# Substitutions in a nanobody against an ATP-binding protein

Target, an ATP-binding protein: MEITIGVQHHPRELTLESDQPADEVVAAVQAAVEGRTSTLDLTDTRGRRVVVPAAALGYVEIGAETKGRVGFGQV

Starting nanobody, numbered sequentially along its chain: QVQLQESGGGLVQAGGSLRLSCAAAGRTDSIRVMGWFRQAPGKEREFVGTMLRSGGSTYYADSVKGRFIISRDNAKNTVYLQMNSLKPEDTAVYYCAAFVRDRRRLLFKYYWGQGTQVTVSS

Predicted complex (target, then binder):
Amino acid sequence: MEITIGVQHHPRELTLESDQPADEVVAAVQAAVEGRTSTLDLTDTRGRRVVVPAAALGYVEIGAETKGRVGFGQV
Amino acid sequence: QVQLQESGGGLVQAGGSLRLSCAAAGRTDSIRVMGWFRQAPGKEREFVGTMLRSGGSTYYADSVKGRFIISRDNAKNTVYLQMNSLKPEDTAVYYCAAFVRDRRRLLFKYYWGQGTQVTVSS
């Protein structure tokens, strides 16, 4: 699945592909935004580590392919 | 969409107290967490504390535990930051933040206020 991360004061989104279960990614995001962790720390399918300070997060979109269930009917 | 408006900033003597307010407007039913961050001149924005909408659980940065208290008024969609025993190092612009989960459950989005200045004089 594709994960898109918006970072405060950063001109571009961070994008990664992840094989992690969506529930694990959701839990990591929730922990960061709730202040239980100081960073959002994810690993992409290529083993690259993406670490974003929780205070710097603007948004996180997980599985942008939710519209994929409506497939080619979605414009 | 959510709009946040902070108020209550100002100048206060060390050891004093100040109460910040953050009123949320717009699509507030989707707000899951509200909280406070701060940024001192020349420093990165830092976490101060959050309150979960469900259950009202709070989390605080170690530097403010025991001195700052988050409370809320759900009828007004407003959170408060009661700042006690203020120190000069608490001087910063304080930002309110709201964490929103889209009804589609796969988008997490932050909304930020414009900030309110808090200055603690020695």

All structures and binding outcomes here were computed rather than measured.

## Variant 1

Leu106 to Ile and Phe108 to Glu, both in the binder's CDR3 loop, scored below the starting design, which remained the running best. The pair moved a side-chain branch and replaced an aromatic ring with a negative charge. Neither design could be placed reliably on the target, so contacts could not explain the drop.

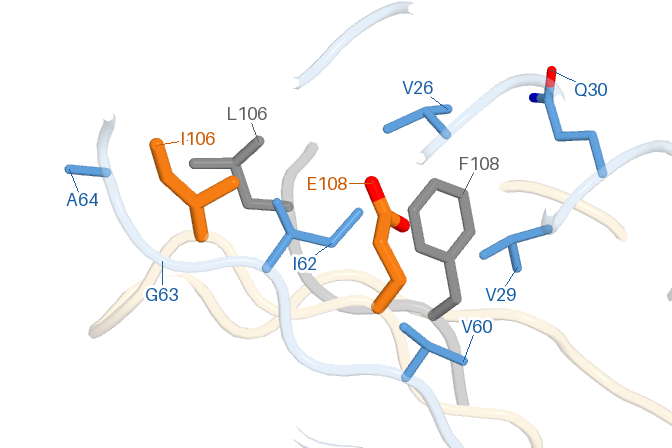
Phe108 to Glu and Leu106 to Ile, with old side chains gray, new ones orange, and target residues including Val26, Val60 and Ile62 blue. Throughout, dashed lines are the polar contacts of just the one model drawn; a bond that most other predictions lack is treated as absent in the text.

## Variant 2

For Arg104 to Gly and Leu107 to Pro in CDR3, the predicted effect was negative. Glycine loosens a backbone, while proline restricts it and removes a hydrogen-bond donor. The loop's shape may have suffered, but the binder's position remained uncertain.

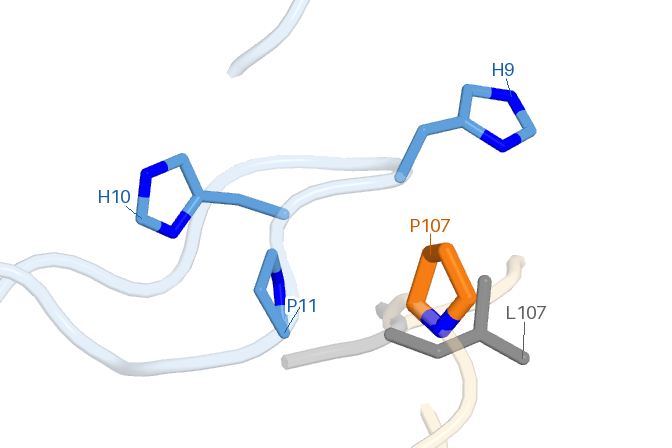
Leu107 to Pro near target His9, His10 and Pro11, with the old binder overlaid on the new pose.

## Variant 3

Leu107 to Gln with Phe108 to Tyr scored below the running best. Both substitutions made CDR3 more polar, and the model offered no dependable partners for the new amide and hydroxyl.

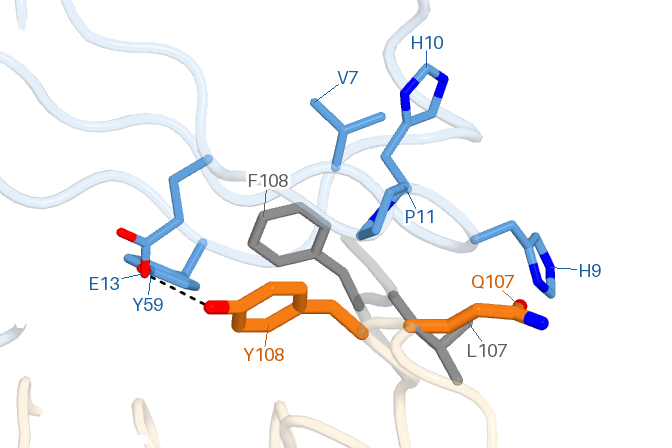
Phe108 to Tyr and Leu107 to Gln near target His9, Glu13 and Tyr59, with the old binder superimposed on the new pose.

## Variant 4

Val100 to Ile and Leu106 to Gly scored about level with the running best and were not kept. One CDR3 side chain grew slightly and another disappeared, with the binding geometry still unresolved.

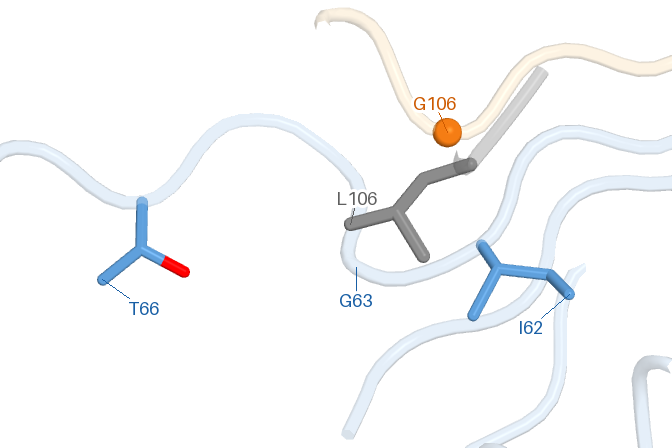
Leu106 to Gly beside target Ile62, Gly63 and Thr66.

## Variant 5

Thr50 to Val in CDR2 and Phe99 to Asp in CDR3 had a negative predicted effect. The first removed a hydroxyl, and the second exchanged a large ring for a small acid. No trustworthy contacts showed which mattered.

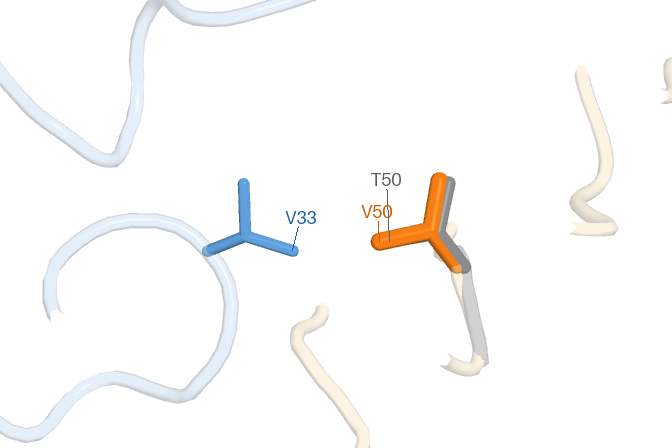
Thr50 to Val near target Val33, with the old binder aligned to the new pose.

## Variant 6

With Phe108 to Lys and Tyr110 to Arg, the binder scored below the running best. Two CDR3 aromatics became flexible, positively charged residues. Losing hydrophobic surface may have hurt, though the complex was too uncertain to tell.

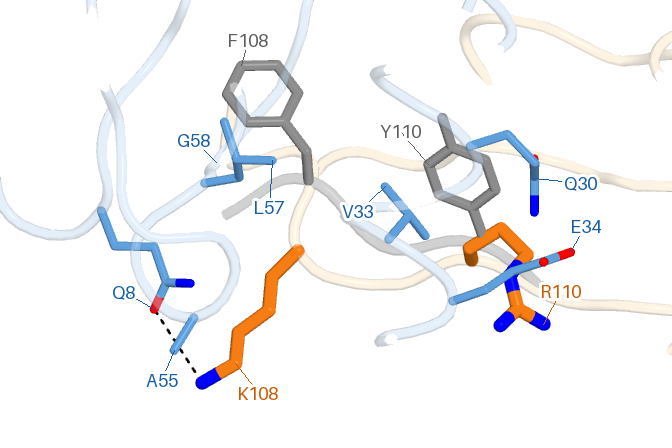
Tyr110 to Arg and Phe108 to Lys near target Val33, Glu34 and Leu57, with the old binder overlaid on the new pose.

## Variant 7

Phe99 to Met and Phe108 to Trp gave a negative predicted effect. Both CDR3 positions stayed hydrophobic, one more flexible and the other bulkier, but no convincing placement emerged.

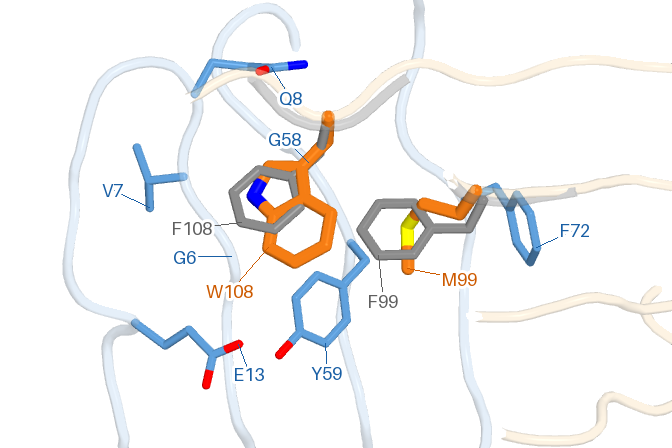
Phe108 to Trp and Phe99 to Met near target Val7, Gln8 and Tyr59, with the old binder superimposed on the new pose.

## Variant 8

Phe99 to Leu together with Leu107 to His scored below the running best, still the starting design. CDR3 lost a ring at one position and gained a polar ring at the other. Without a reliable interface, the cause stayed open.

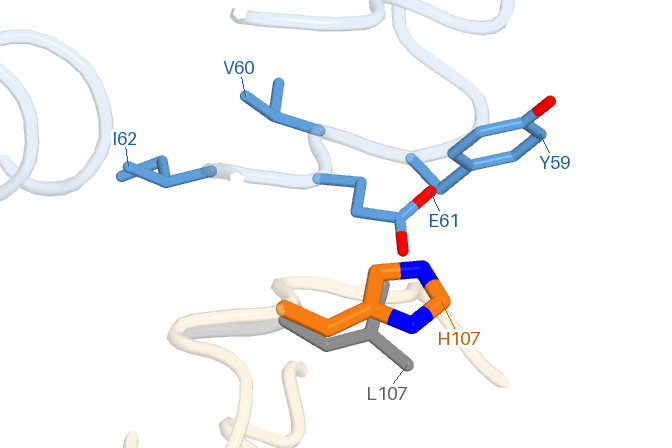
Leu107 to His beside target Tyr59, Val60, Glu61 and Ile62.

## Variant 9

Leu52 to Arg in CDR2 and Tyr110 to Leu in CDR3 scored above the starting design and became the running best. The model now placed the binder confidently.

Binder Arg52 packed against Glu34 on a target helix and formed a salt bridge with it, although it also lay near the like charge of target Arg36. Binder Leu110 nestled against target Val33 and Leu57 and made a backbone hydrogen bond with target Gly58. Leucine plausibly suited this nonpolar patch better than the larger tyrosine, but either substitution could have driven the gain.

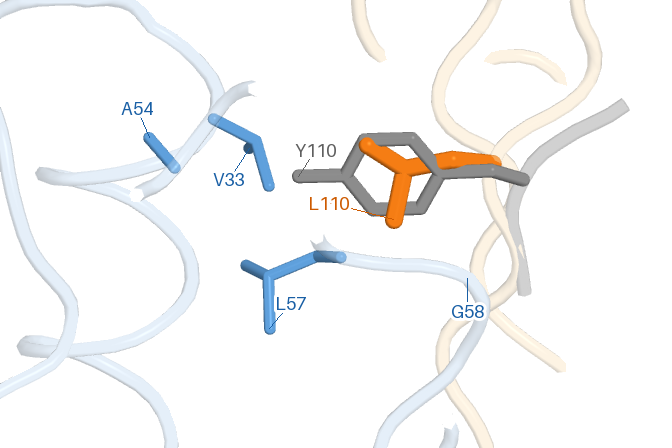
Tyr110 to Leu among target Val33, Ala54, Leu57 and Gly58.

## Variant 10

For Phe99 to Leu and Phe108 to Leu in CDR3, the predicted effect was strongly positive, and both were carried forward. Binder Phe99 had touched target Val33, whereas Leu99 reached target Gln30 as well. Binder Leu108 kept the packing against target Val26 and Val29 and the backbone hydrogen bond to Val60, on a target strand, but gave up the ring's packing against Val60.

Elsewhere, binder Val33 gained contact with target Gln30, binder Tyr59 with target Glu34, and binder Lys109 with target Tyr59. The smaller leucines may have let the whole binder settle more snugly against the helix and strand.

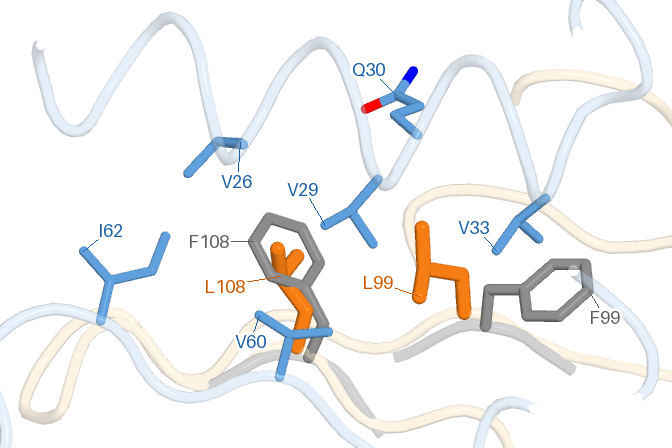
Phe108 to Leu and Phe99 to Leu with target Val26, Val29, Gln30, Val33 and Val60.

## Variant 11

Gly55 to Asp in CDR2 and Arg101 to Phe in CDR3 scored above the running best, and both were kept. Binder position 55 had no persistent target contact before or after. Binder Arg101 had only grazed target Val26, while Phe101 packed against it. A nonpolar ring suits a valine better than a charged group does, making this the likelier source of the gain, though it was not tested alone.

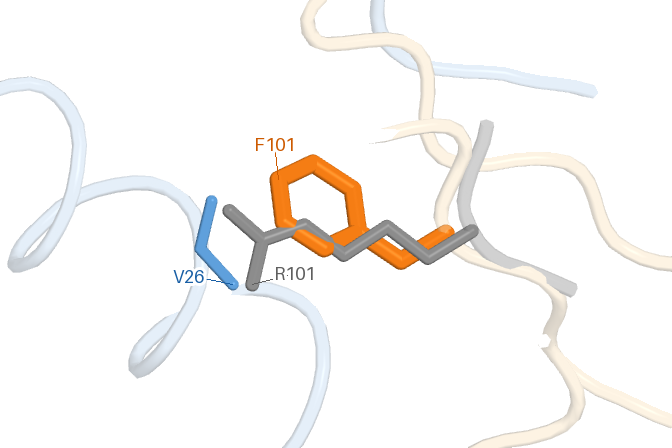
Arg101 to Phe beside target Val26.

## Variant 12

Leu99 to Phe and Leu108 to Phe scored far below the running best, so the leucines stayed. Binder Phe99 held target Val33 but lost target Gln30, while Phe108 made the same contacts as the leucine.

Farther away, binder Leu110 shifted its packing from target Leu57 to Gly58, and the binder's framework residues Arg45 and Trp112 lost target Ala55. As in variant 10, this suggested that the paired rings disturbed how the binder was seated.

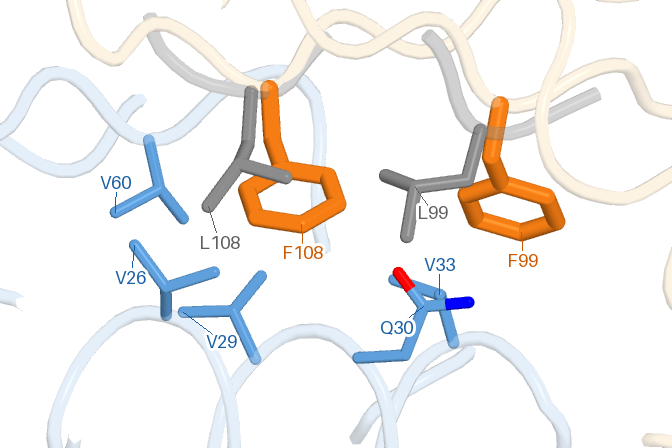
Leu108 to Phe and Leu99 to Phe with target Val26, Val29, Gln30, Val33 and Val60.

## Variant 13

Leu108 to Phe combined with Leu110 to Arg had a negative predicted effect and was dropped. Binder Phe108 added packing against target Val60. Binder Arg110 kept its contacts with target Val33 and Gly58 and hydrogen-bonded to the backbone of target Ala54 and Ala55, but lost target Leu57.

Binder Arg45 also lost target Ala55, binder Leu99 lost target Gln30, and binder Tyr59 moved from target Glu34 to Gly35. The added hydrogen bonds apparently did not repay the disturbed packing, perhaps because a charged group must shed water to make them.

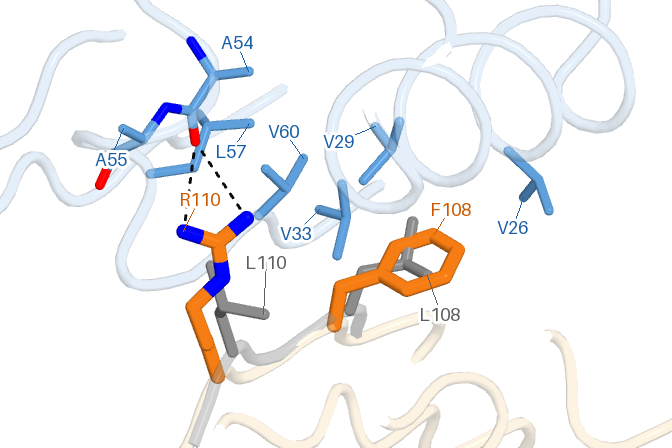
Leu108 to Phe and Leu110 to Arg with target Val33, Ala54, Ala55, Leu57 and Val60.

## Variant 14

With Leu108 to Val and Leu110 to Tyr, the design scored far below the running best and was discarded. The leucines had covered target Val26, Val29, Val33 and Leu57, and without them the binder could no longer be placed reliably. Valine may have been too short, or tyrosine too bulky, but no dependable new contacts were available to decide.

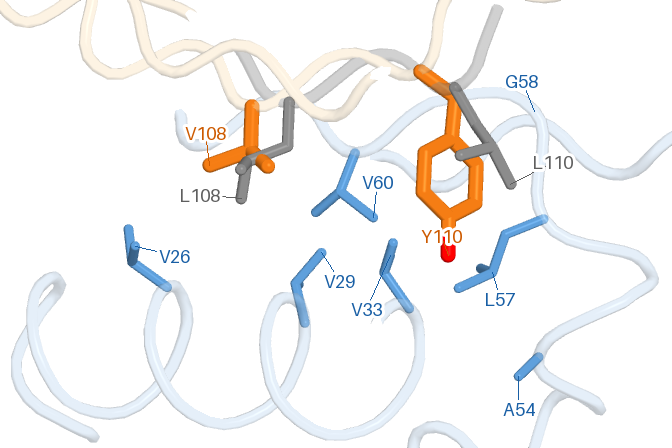
Leu110 to Tyr and Leu108 to Val with target Val26, Val29, Val33 and Leu57.

## Variant 15

Arg52 to Ala and Phe101 to Arg produced a strongly negative predicted effect, and neither was kept. Binder Ala52 could not form the salt bridge and only brushed target Glu34. Binder Arg101 made glancing contact with target Asp23 and Val26 in place of the ring's packing on Val26.

Binder Val33 gained contact with the target's own Val33, but binder Arg32 lost its hydrogen bond to target Gln30, and binder Trp112 lost target Ala55. Removing a charge pair and a hydrophobic contact together probably explained the fall, though their shares could not be separated.

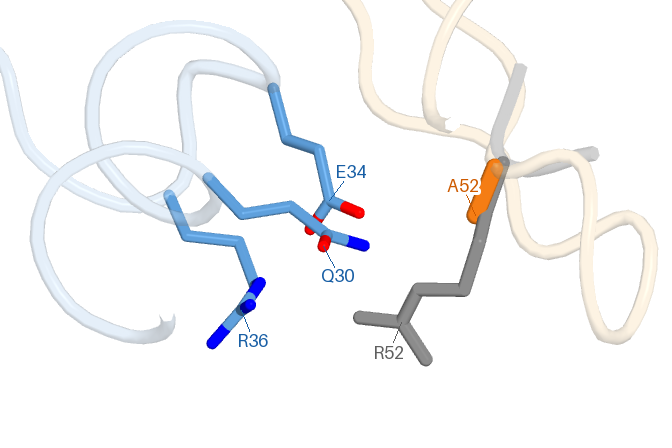
Arg52 to Ala near target Gln30, Glu34 and Arg36.

## Variant 16

Arg32 to His in CDR1 and Arg52 to His in CDR2 scored far below the running best. Binder His32 kept a hydrogen bond to target Gln30 and added packing there, while binder Val33 lost its contact with that residue. Binder His52 hydrogen-bonded to target Gln30 and lay against target Glu34, without a salt bridge.

Histidine is shorter than arginine and mostly neutral. Both this variant and the alanine variant pointed to a need for positive charge at binder position 52, although each carried a second substitution.

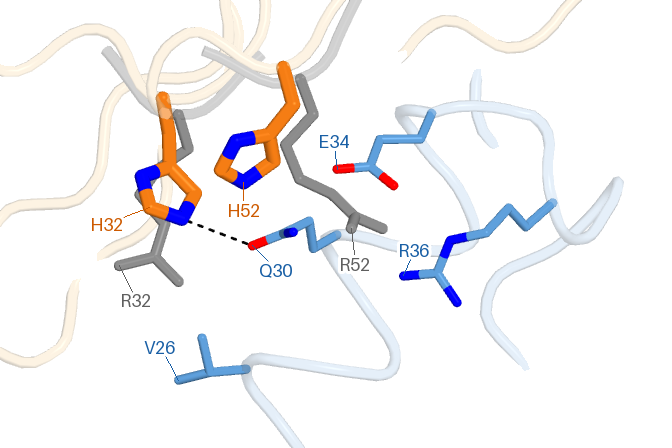
Arg52 to His and Arg32 to His with target Val26, Gln30, Glu34 and Arg36.

## The best design and what the predictions favor

Variant 11 was the best overall and scored far above the start, with a confidently modelled interface. It carried Leu52 to Arg, Gly55 to Asp, Phe99 to Leu, Arg101 to Phe, Phe108 to Leu and Tyr110 to Leu.

Final sequence: QVQLQESGGGLVQAGGSLRLSCAAAGRTDSIRVMGWFRQAPGKEREFVGTMRRSDGSTYYADSVKGRFIISRDNAKNTVYLQMNSLKPEDTAVYYCAALVFDRRRLLLKLYWGQGTQVTVSS

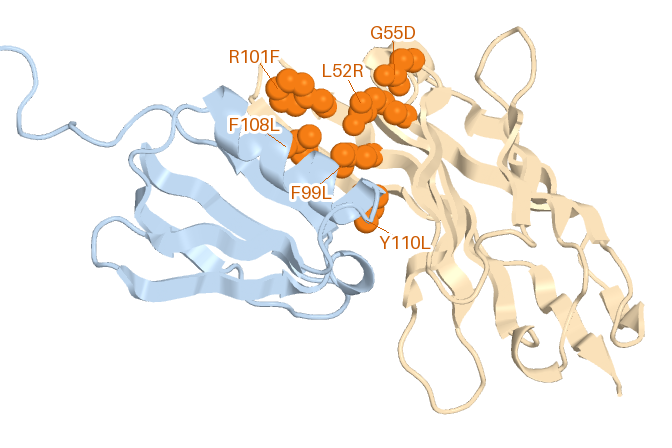
The whole final complex, with the target pale blue, the binder pale orange and side chains that differ from the start as orange spheres.

The predictions favor a CDR3 that pairs its backbone with the target strand while covering the neighboring helix with nonpolar side chains. Binder Leu106, Leu108 and Leu110 made backbone hydrogen bonds with target Ile62, Val60 and Gly58, respectively. Leucines at binder positions 99, 108 and 110, with phenylalanine at 101, suit the surface formed by target Val26, Val29, Val33 and Leu57.

Around that core, the favored design has a long, positive side chain at binder position 52 for target Glu34 and a hydrogen bond from binder Arg32 to target Gln30. A salt bridge from binder Arg105 to target Glu61 and framework packing on target Ala55 were also present, though those binder residues were never varied.

Because substitutions came in pairs, the cautions apply most firmly to the combinations tried. The predictions disfavor aromatic rings at binder positions 99, 108 and 110, valine at 108, arginine at 101 or 110, and short or neutral residues at 52.